Interviewer: A glutamate sits on a strand of our target, beside a patch of hydrophobic side chains. The target is a cyclic nucleotide-binding domain-containing protein from Desulfosarcina, and the binder is a nanobody, numbered sequentially rather than by an antibody scheme.

Target: MKEKAEGWEIHITEMDLFTGLDLNVMGEIADNACEEASYPGGTLIFNEGDTATALFILVHGTVELKIGGEKTVYRLNGQSDIFGWSSLVENGTYTATAVAASDIQAIKIDARKMNRVFNGHPAFGLTVYRRLSAVFNKRLSSIYHRFLSV

Starting binder: QVQLVESGGGLVQAGGSLRLSCAASESSFMFYAIGWFRQAPGPEREFVATISFLGKRTYYRNSVKGRFTISRDNAKNTVYLQMNNMKPEDTAVYYCAATRINRLTRPEDYDYWGQGTQVTVSS

Computed backbone of the complex, before any changes:
Amino acid sequence: MKEKAEGWEIHITEMDLFTGLDLNVMGEIADNACEEASYPGGTLIFNEGDTATALFILVHGTVELKIGGEKTVYRLNGQSDIFGWSSLVENGTYTATAVAASDIQAIKIDARKMNRVFNGHPAFGLTVYRRLSAVFNKRLSSIYHRFLSV
Amino acid sequence: QVQLVESGGGLVQAGGSLRLSCAASESSFMFYAIGWFRQAPGPEREFVATISFLGKRTYYRNSVKGRFTISRDNAKNTVYLQMNNMKPEDTAVYYCAATRINRLTRPEDYDYWGQGTQVTVSS
Repeated sequence: MKEKAEGWEIHITEMDLFTGLDLNVMGEIADNACEEASYPGGTLIFNEGDTATALFILVHGTVELKIGGEKTVYRLNGQSDIFGWSSLVENGTYTATAVAASDIQAIKIDARKMNRVFNGHPAFGLTVYRRLSAVFNKRLSSIYHRFLSV
Repeated sequence: QVQLVESGGGLVQAGGSLRLSCAASESSFMFYAIGWFRQAPGPEREFVATISFLGKRTYYRNSVKGRFTISRDNAKNTVYLQMNNMKPEDTAVYYCAATRINRLTRPEDYDYWGQGTQVTVSS
């Protein structure tokens, strides 16, 4: 098993997704799909295999992503890193367990509500999903290159 | 990096109103809690009000509660401080400041600061 999985060198932040996009639509997302979330250190945020209903922007603190209940495959350290991406996949489940490794503050985004905003602003939504696709393509390519070098 | 610019300061008669604005150009601005602080003659910056990231919660210094209202317009990347029924003791340089953590009231907890705008309340 690889020690560093899922494109560990390629982070995505809220800036990667939303830079230069319409602030009115950003305001609609903030108003209609987002809420503040705070978790004390040690809190389970979501479990691997759970139905994925939200994604998170990590504002402050550290989150660990674990597979198999034991192995930390990734650590996120604040500064608007995004986790919980499976919530944007149709019928998605979380592919890792997320644990607060410190006290954290995050923005929790309800995926269904955000997609409802996108339905009213399809060009905005298309841009966001194209940016996401580009990040996942880079992660996949990075994994293939690392796999072939072993 | 957040760059903050205050505006709306000036001279106002006691009992009057002013509205301060704190603007940023970065789309990430809505992900910061924003505080207003003021500094009268003397060394300390005094907490006035703060608004959570996303704008869903507000907190006020007791002496301004009911007179001042903090709000934000995420579509304009702007936070406002509406100051009503102003008193001579409200005279100060007003600063906006940004932090990643909601509900903080101490100046040392804020990471980014504007340059300030003078507010003067005359009798």

How do they meet?

Designer: Every structure and binding outcome here is predicted, and none is measured. That glutamate, target Glu36, hydrogen-bonds to binder Ser52 and Asn102. The binder's CDR2 loop lies against target Cys34 through Glu36 and Ile107, CDR1 covers the helical residues Glu14, Met26 and Ala30, and CDR3 reaches Val59 and His60.

Interviewer: Would Ser27Ile with Leu54Glu be a gain or a loss for binding?

Designer: A large predicted loss, with no reliable pose. Binder Ser27 only grazes the target, whereas Leu54 rests against target Ala30, Cys34, Glu35 and Ile107. A carboxylate probably suits neither the nonpolar surface nor the neighboring acid, though the substitutions aren't separated.

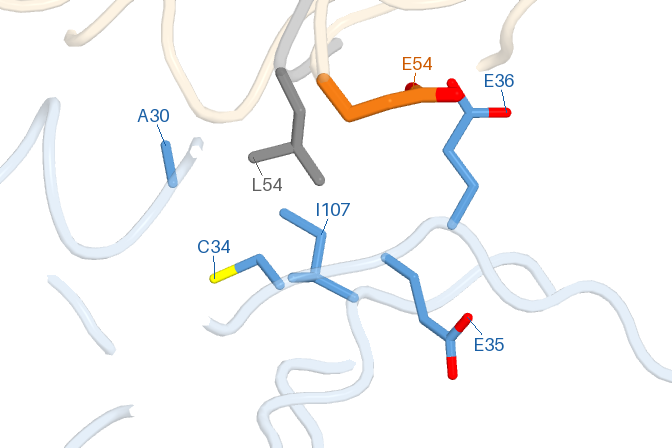
Leu54Glu laid onto the earlier pose, with the old side chain gray, the new orange, and target Ala30, Cys34, Glu35, Glu36 and Ile107 blue. These views use one predicted model apiece and draw its polar contacts as dashes; the text goes by what most predictions agree on, which may be fewer bonds.

Interviewer: How does Ser28Thr with Met30Phe fare against the running best?

Designer: About equally, by prediction. In CDR1, threonine keeps serine's contact with target Glu14, and phenylalanine covers target Met26 and Ala30 as methionine does. Neither is carried forward.

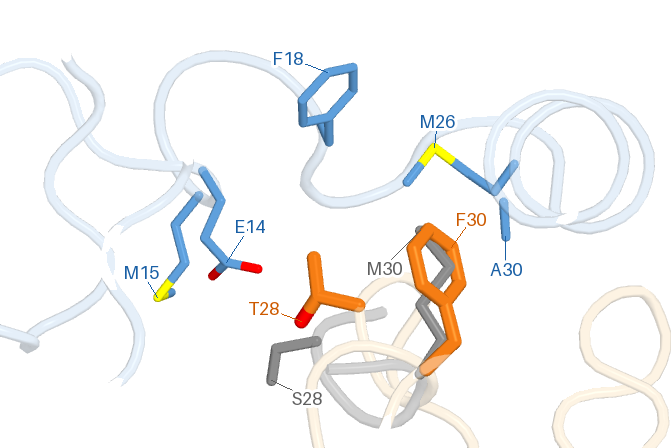
Ser28Thr and Met30Phe near target Glu14, Met26 and Ala30.

Interviewer: Does Phe53Ala with Ile101Leu push affinity up or down?

Designer: Far down, in the prediction, and no dependable pose emerges. Alanine removes the ring lying against target Glu36 and Ile107, while leucine reshapes the side chain meeting target His60. I suspect the missing ring, but either could matter.

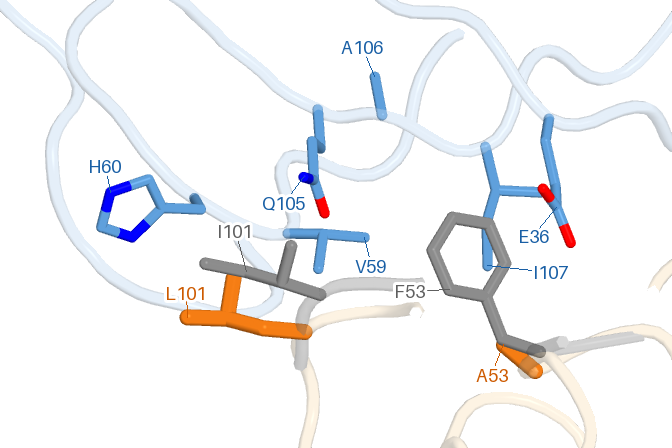
Phe53Ala and Ile101Leu near target Glu36, His60 and Ile107.

Interviewer: Should I expect Phe53Tyr with Leu54Asp to leave binding intact, or change it?

Designer: Expect a change, much for the worse. The binder's placement becomes uncertain. Both substitutions add polarity where CDR2 covers target Ile107, and aspartate may also be repelled by target Glu35.

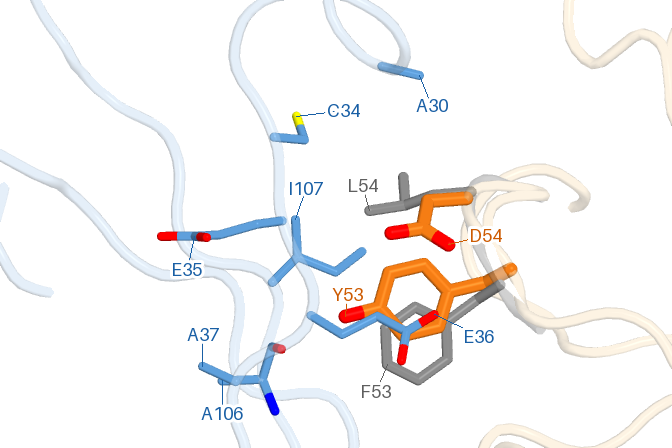
Phe53Tyr and Leu54Asp laid onto the earlier pose, near target Glu35, Glu36 and Ile107.

Interviewer: Is Phe53Asp alone a gain or a loss?

Designer: A large computed loss, again without a trustworthy pose. This round isolates position 53: aspartate probably gives up nonpolar contact with target Ile107 while bringing a like charge toward Glu36.

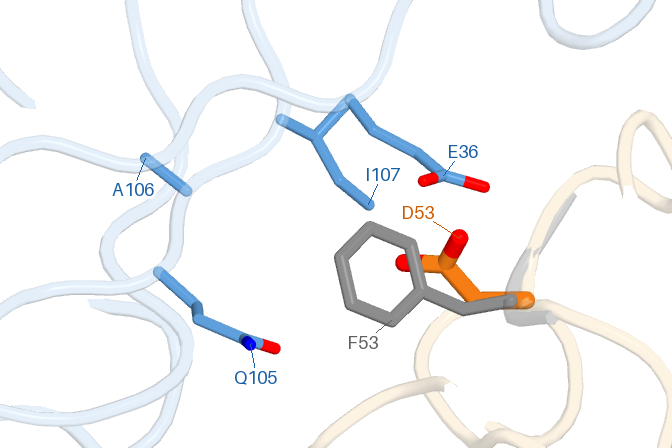
Phe53Asp near target Glu36, Gln105, Ala106 and Ile107.

Interviewer: How does Ser28Gly with Phe31Leu compare?

Designer: It is predicted to fare better, and becomes the running best. Glycine only brushes target Glu14. Leucine keeps that neighbor but gives up the ring's contacts with target Met26, Ile57 and Ile107. Elsewhere, contacts with target Leu23 and Ala30 go, while binder Leu54 gains a backbone hydrogen bond to target Glu36. Smaller CDR1 side chains may let CDR2 settle against the strand.

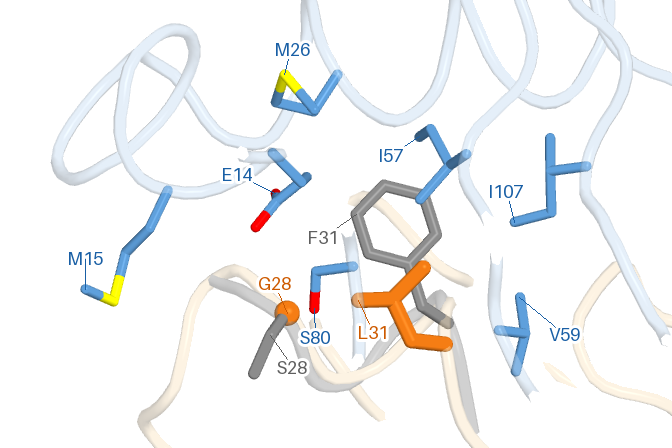
Ser28Gly and Phe31Leu near target Glu14, Met26, Ile57 and Ile107.

Interviewer: Which way does Phe53Leu with Arg100Lys move affinity?

Designer: Sharply down, as modelled, leaving no credible pose. Binder Phe53 now spans target Glu36, Val59, Ala106 and Ile107, and Arg100 meets target Val59 and hydrogen-bonds to Gln79. Preserving hydrophobicity and charge apparently isn't enough, so shape may matter at one or both positions.

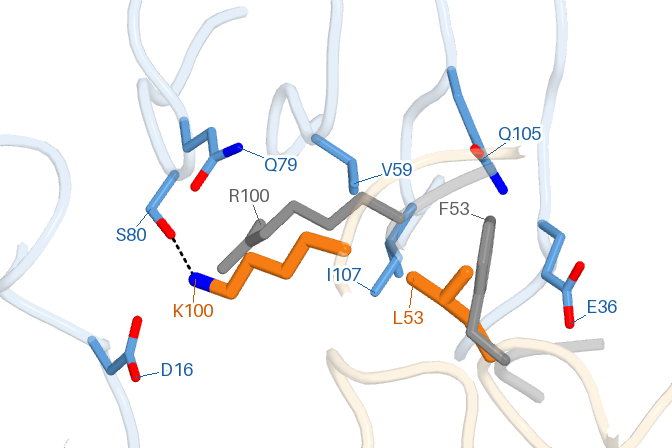
Phe53Leu and Arg100Lys near target Glu36, Val59, Gln79 and Ile107.

Interviewer: Would Gly28Asn leave binding intact?

Designer: Intact, by prediction. Asparagine skims target Glu14 just as glycine does, suggesting a tolerant edge position. Glycine stays.

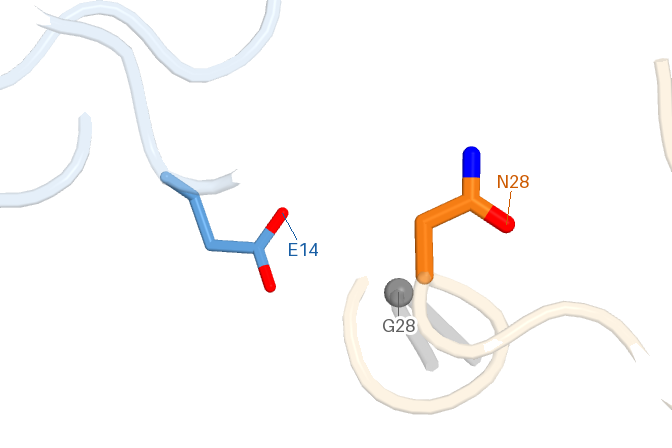
Gly28Asn beside target Glu14.

Interviewer: Would Leu31Phe with Gly55Phe be a gain or a loss?

Designer: A large predicted loss, with the pose unresolved. Position 31 regains its original ring, while binder Gly55, in light contact with target Glu36, acquires a bulky one. That could crowd CDR2 or strain its turn.

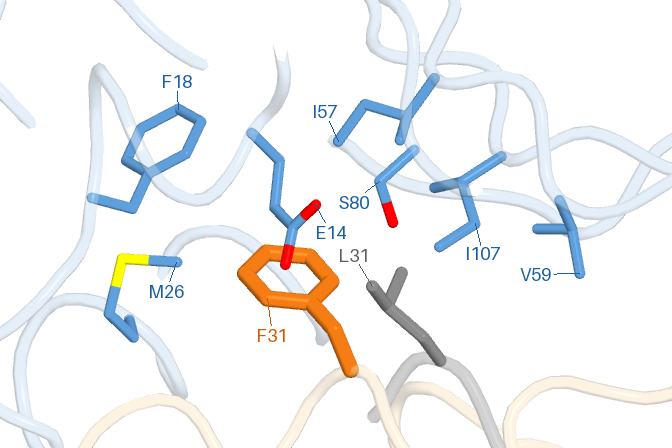
Leu31Phe near target Glu14, Met26, Ile57 and Ile107.

Interviewer: How does Ser52Val with Ile101Pro fare?

Designer: Worse, in the prediction, and it can't be placed reliably. Valine lacks the hydroxyl that serine offers target Glu36, and proline could distort CDR3 beside target His60. Either might be responsible.

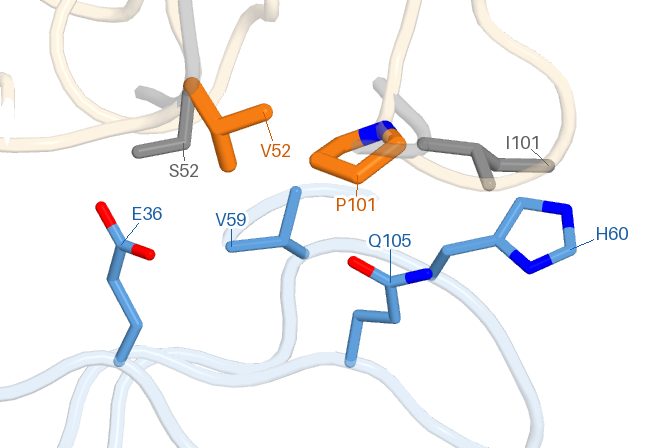
Ser52Val and Ile101Pro laid onto the earlier pose, near target Glu36 and His60.

Interviewer: Does Arg100Gln send affinity up or down?

Designer: Down, as computed, with no settled pose. Glutamine is shorter and neutral, so it may fail to reproduce arginine's reach across target Val59 to Gln79.

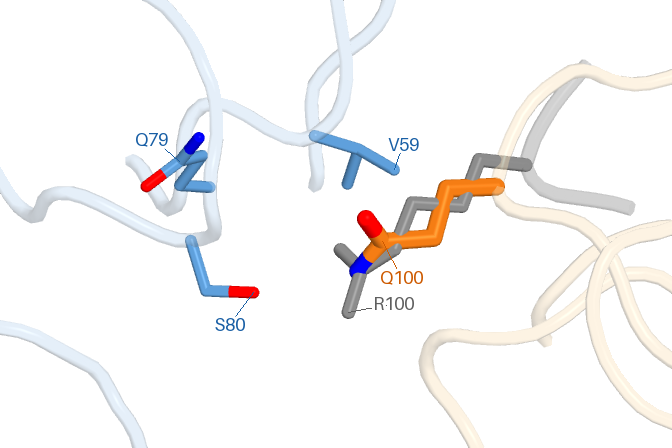
Arg100Gln near target Val59, Gln79 and Ser80.

Interviewer: Should Leu31Phe with Ile101Val change binding?

Designer: It is expected to, for the worse. Valine still meets target His60. Phenylalanine recovers its old contacts with target Met26, Ile57 and Ile107, but binder Leu54 loses its backbone hydrogen bond to target Glu36. That suggests the seating of CDR2 outweighs those contacts, although valine may contribute.

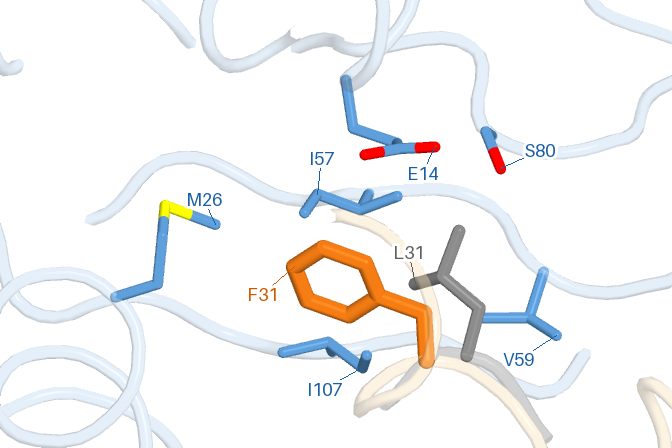
Leu31Phe among target Glu14, Met26, Ile57 and Ile107.

Interviewer: Is Leu54Pro with Lys56Ser a gain or a loss?

Designer: A large modelled loss, without a convincing pose. Proline restricts the backbone and has no amide hydrogen to offer target Glu36. Serine also removes the long, positive side chain lying against that glutamate.

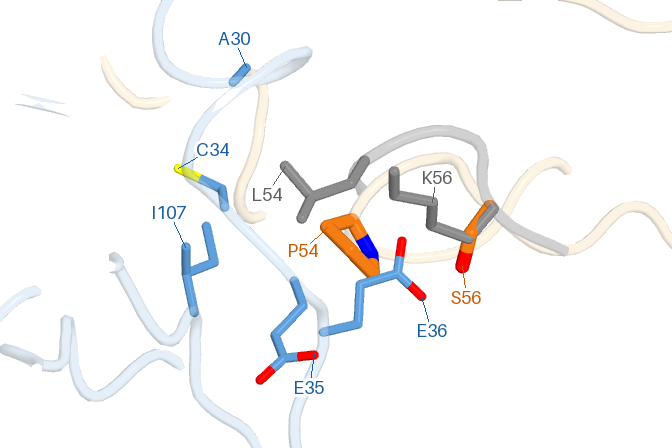
Leu54Pro and Lys56Ser laid onto the earlier pose, near target Cys34, Glu35, Glu36 and Ile107.

Interviewer: How does Ser27Ala with Ile101Phe compare with the running best?

Designer: It is predicted to fare worse. Alanine stays peripheral, brushing target Glu14 and Leu23 instead of Thr19 and Gly20, and phenylalanine keeps the contact with target His60. The contacts don't explain this decline.

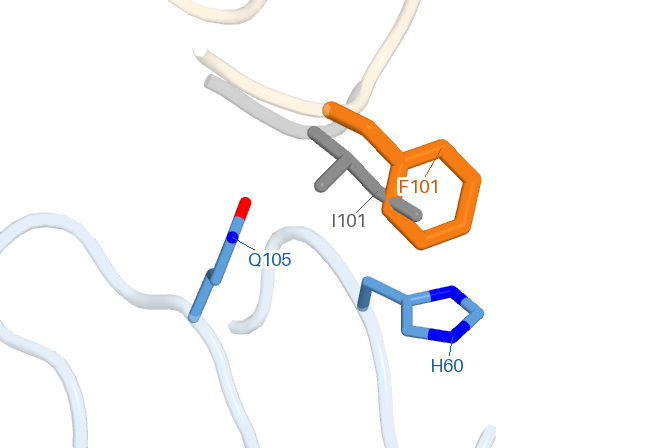
Ile101Phe near target His60 and Gln105.

Interviewer: Does Ser27Arg with Phe29Trp push affinity up or down?

Designer: Up, by prediction, and both join the running best. Arginine remains at the fringe. Binder Phe29 has no consistent target contact, but tryptophan reaches target Glu14, Met26, Ile29, Cys34, Ile57 and Ile107, and its backbone hydrogen-bonds to Glu14. The large indole filling this hydrophobic patch is the likely reason, though it isn't tested alone.

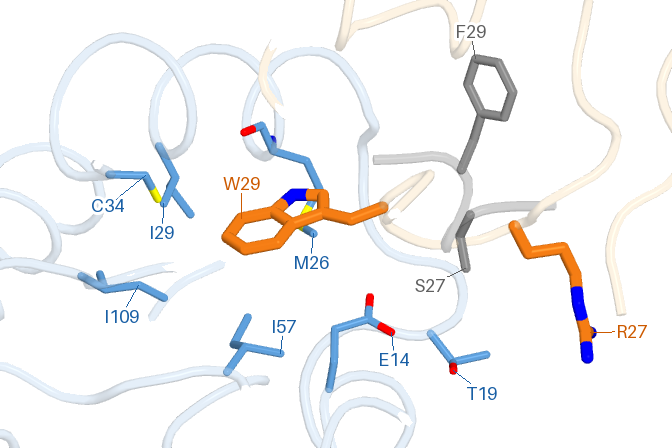
Ser27Arg and Phe29Trp, with the old binder laid onto the new pose, near target Glu14, Met26, Ile29, Cys34 and Ile57.

Interviewer: Should I expect Lys56Arg to leave binding intact, or change it?

Designer: Expect a change for the better, and it is carried forward. Arginine keeps lysine's contact and backbone hydrogen bond with target Glu36, and adds hydrogen bonds to the backbone of target Ala30 and Cys34. Since the charge is unchanged, the broader guanidinium group probably explains the gain.

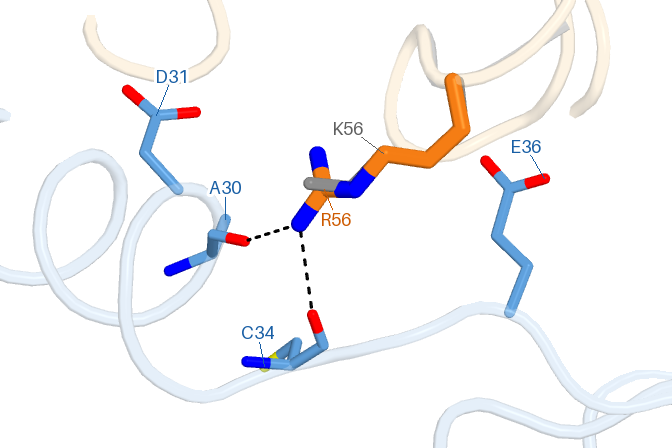
Lys56Arg near target Ala30, Asp31, Cys34 and Glu36.

Interviewer: Would Arg56Tyr with Arg100Thr be a gain or a loss?

Designer: A large predicted loss, with no secure placement. Tyrosine is unlikely to bridge the backbone of target Ala30 and Cys34, and threonine may fall short of target Val59.

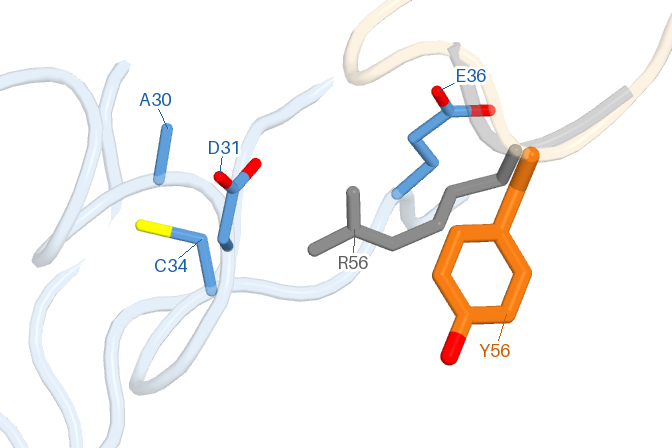
Arg56Tyr laid onto the earlier pose, near target Ala30, Asp31, Cys34 and Glu36.

Interviewer: Which design is best overall?

Designer: The one carrying Ser27Arg, Ser28Gly, Phe29Trp, Phe31Leu and Lys56Arg. It is predicted to be far better than the start, with moderate confidence in its interface.

Final binder: QVQLVESGGGLVQAGGSLRLSCAASERGWMLYAIGWFRQAPGPEREFVATISFLGRRTYYRNSVKGRFTISRDNAKNTVYLQMNNMKPEDTAVYYCAATRINRLTRPEDYDYWGQGTQVTVSS

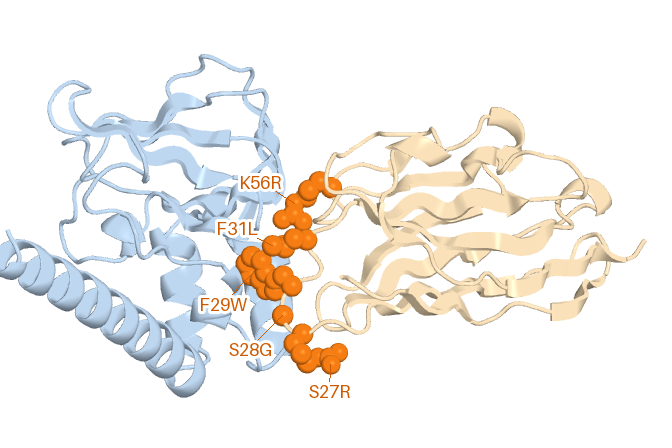
The final complex, with the target pale blue, the binder pale orange, and side chains that differ from the start as orange spheres.

Interviewer: What does this target want from a binder?

Designer: The predictions favor a CDR2 fitted around target Glu36, with hydrogen bonds from binder Ser52 and the backbone of positions 54 to 56. They favor phenylalanine at 53 and leucine at 54 over target Ile107, glycine at 55, and arginine at 56 to reach the target's backbone. In CDR1, they favor tryptophan at 29 in the hydrophobic patch and the smaller leucine at 31, while 28 is tolerant. In CDR3, they favor keeping Arg100 against target Val59 and Ile101 against target His60.

They disfavor aspartate at 53 and glutamine at 100. On the weaker evidence of paired substitutions, they also argue against acids or proline at 54, bulk at 55, and losing the hydroxyl at 52.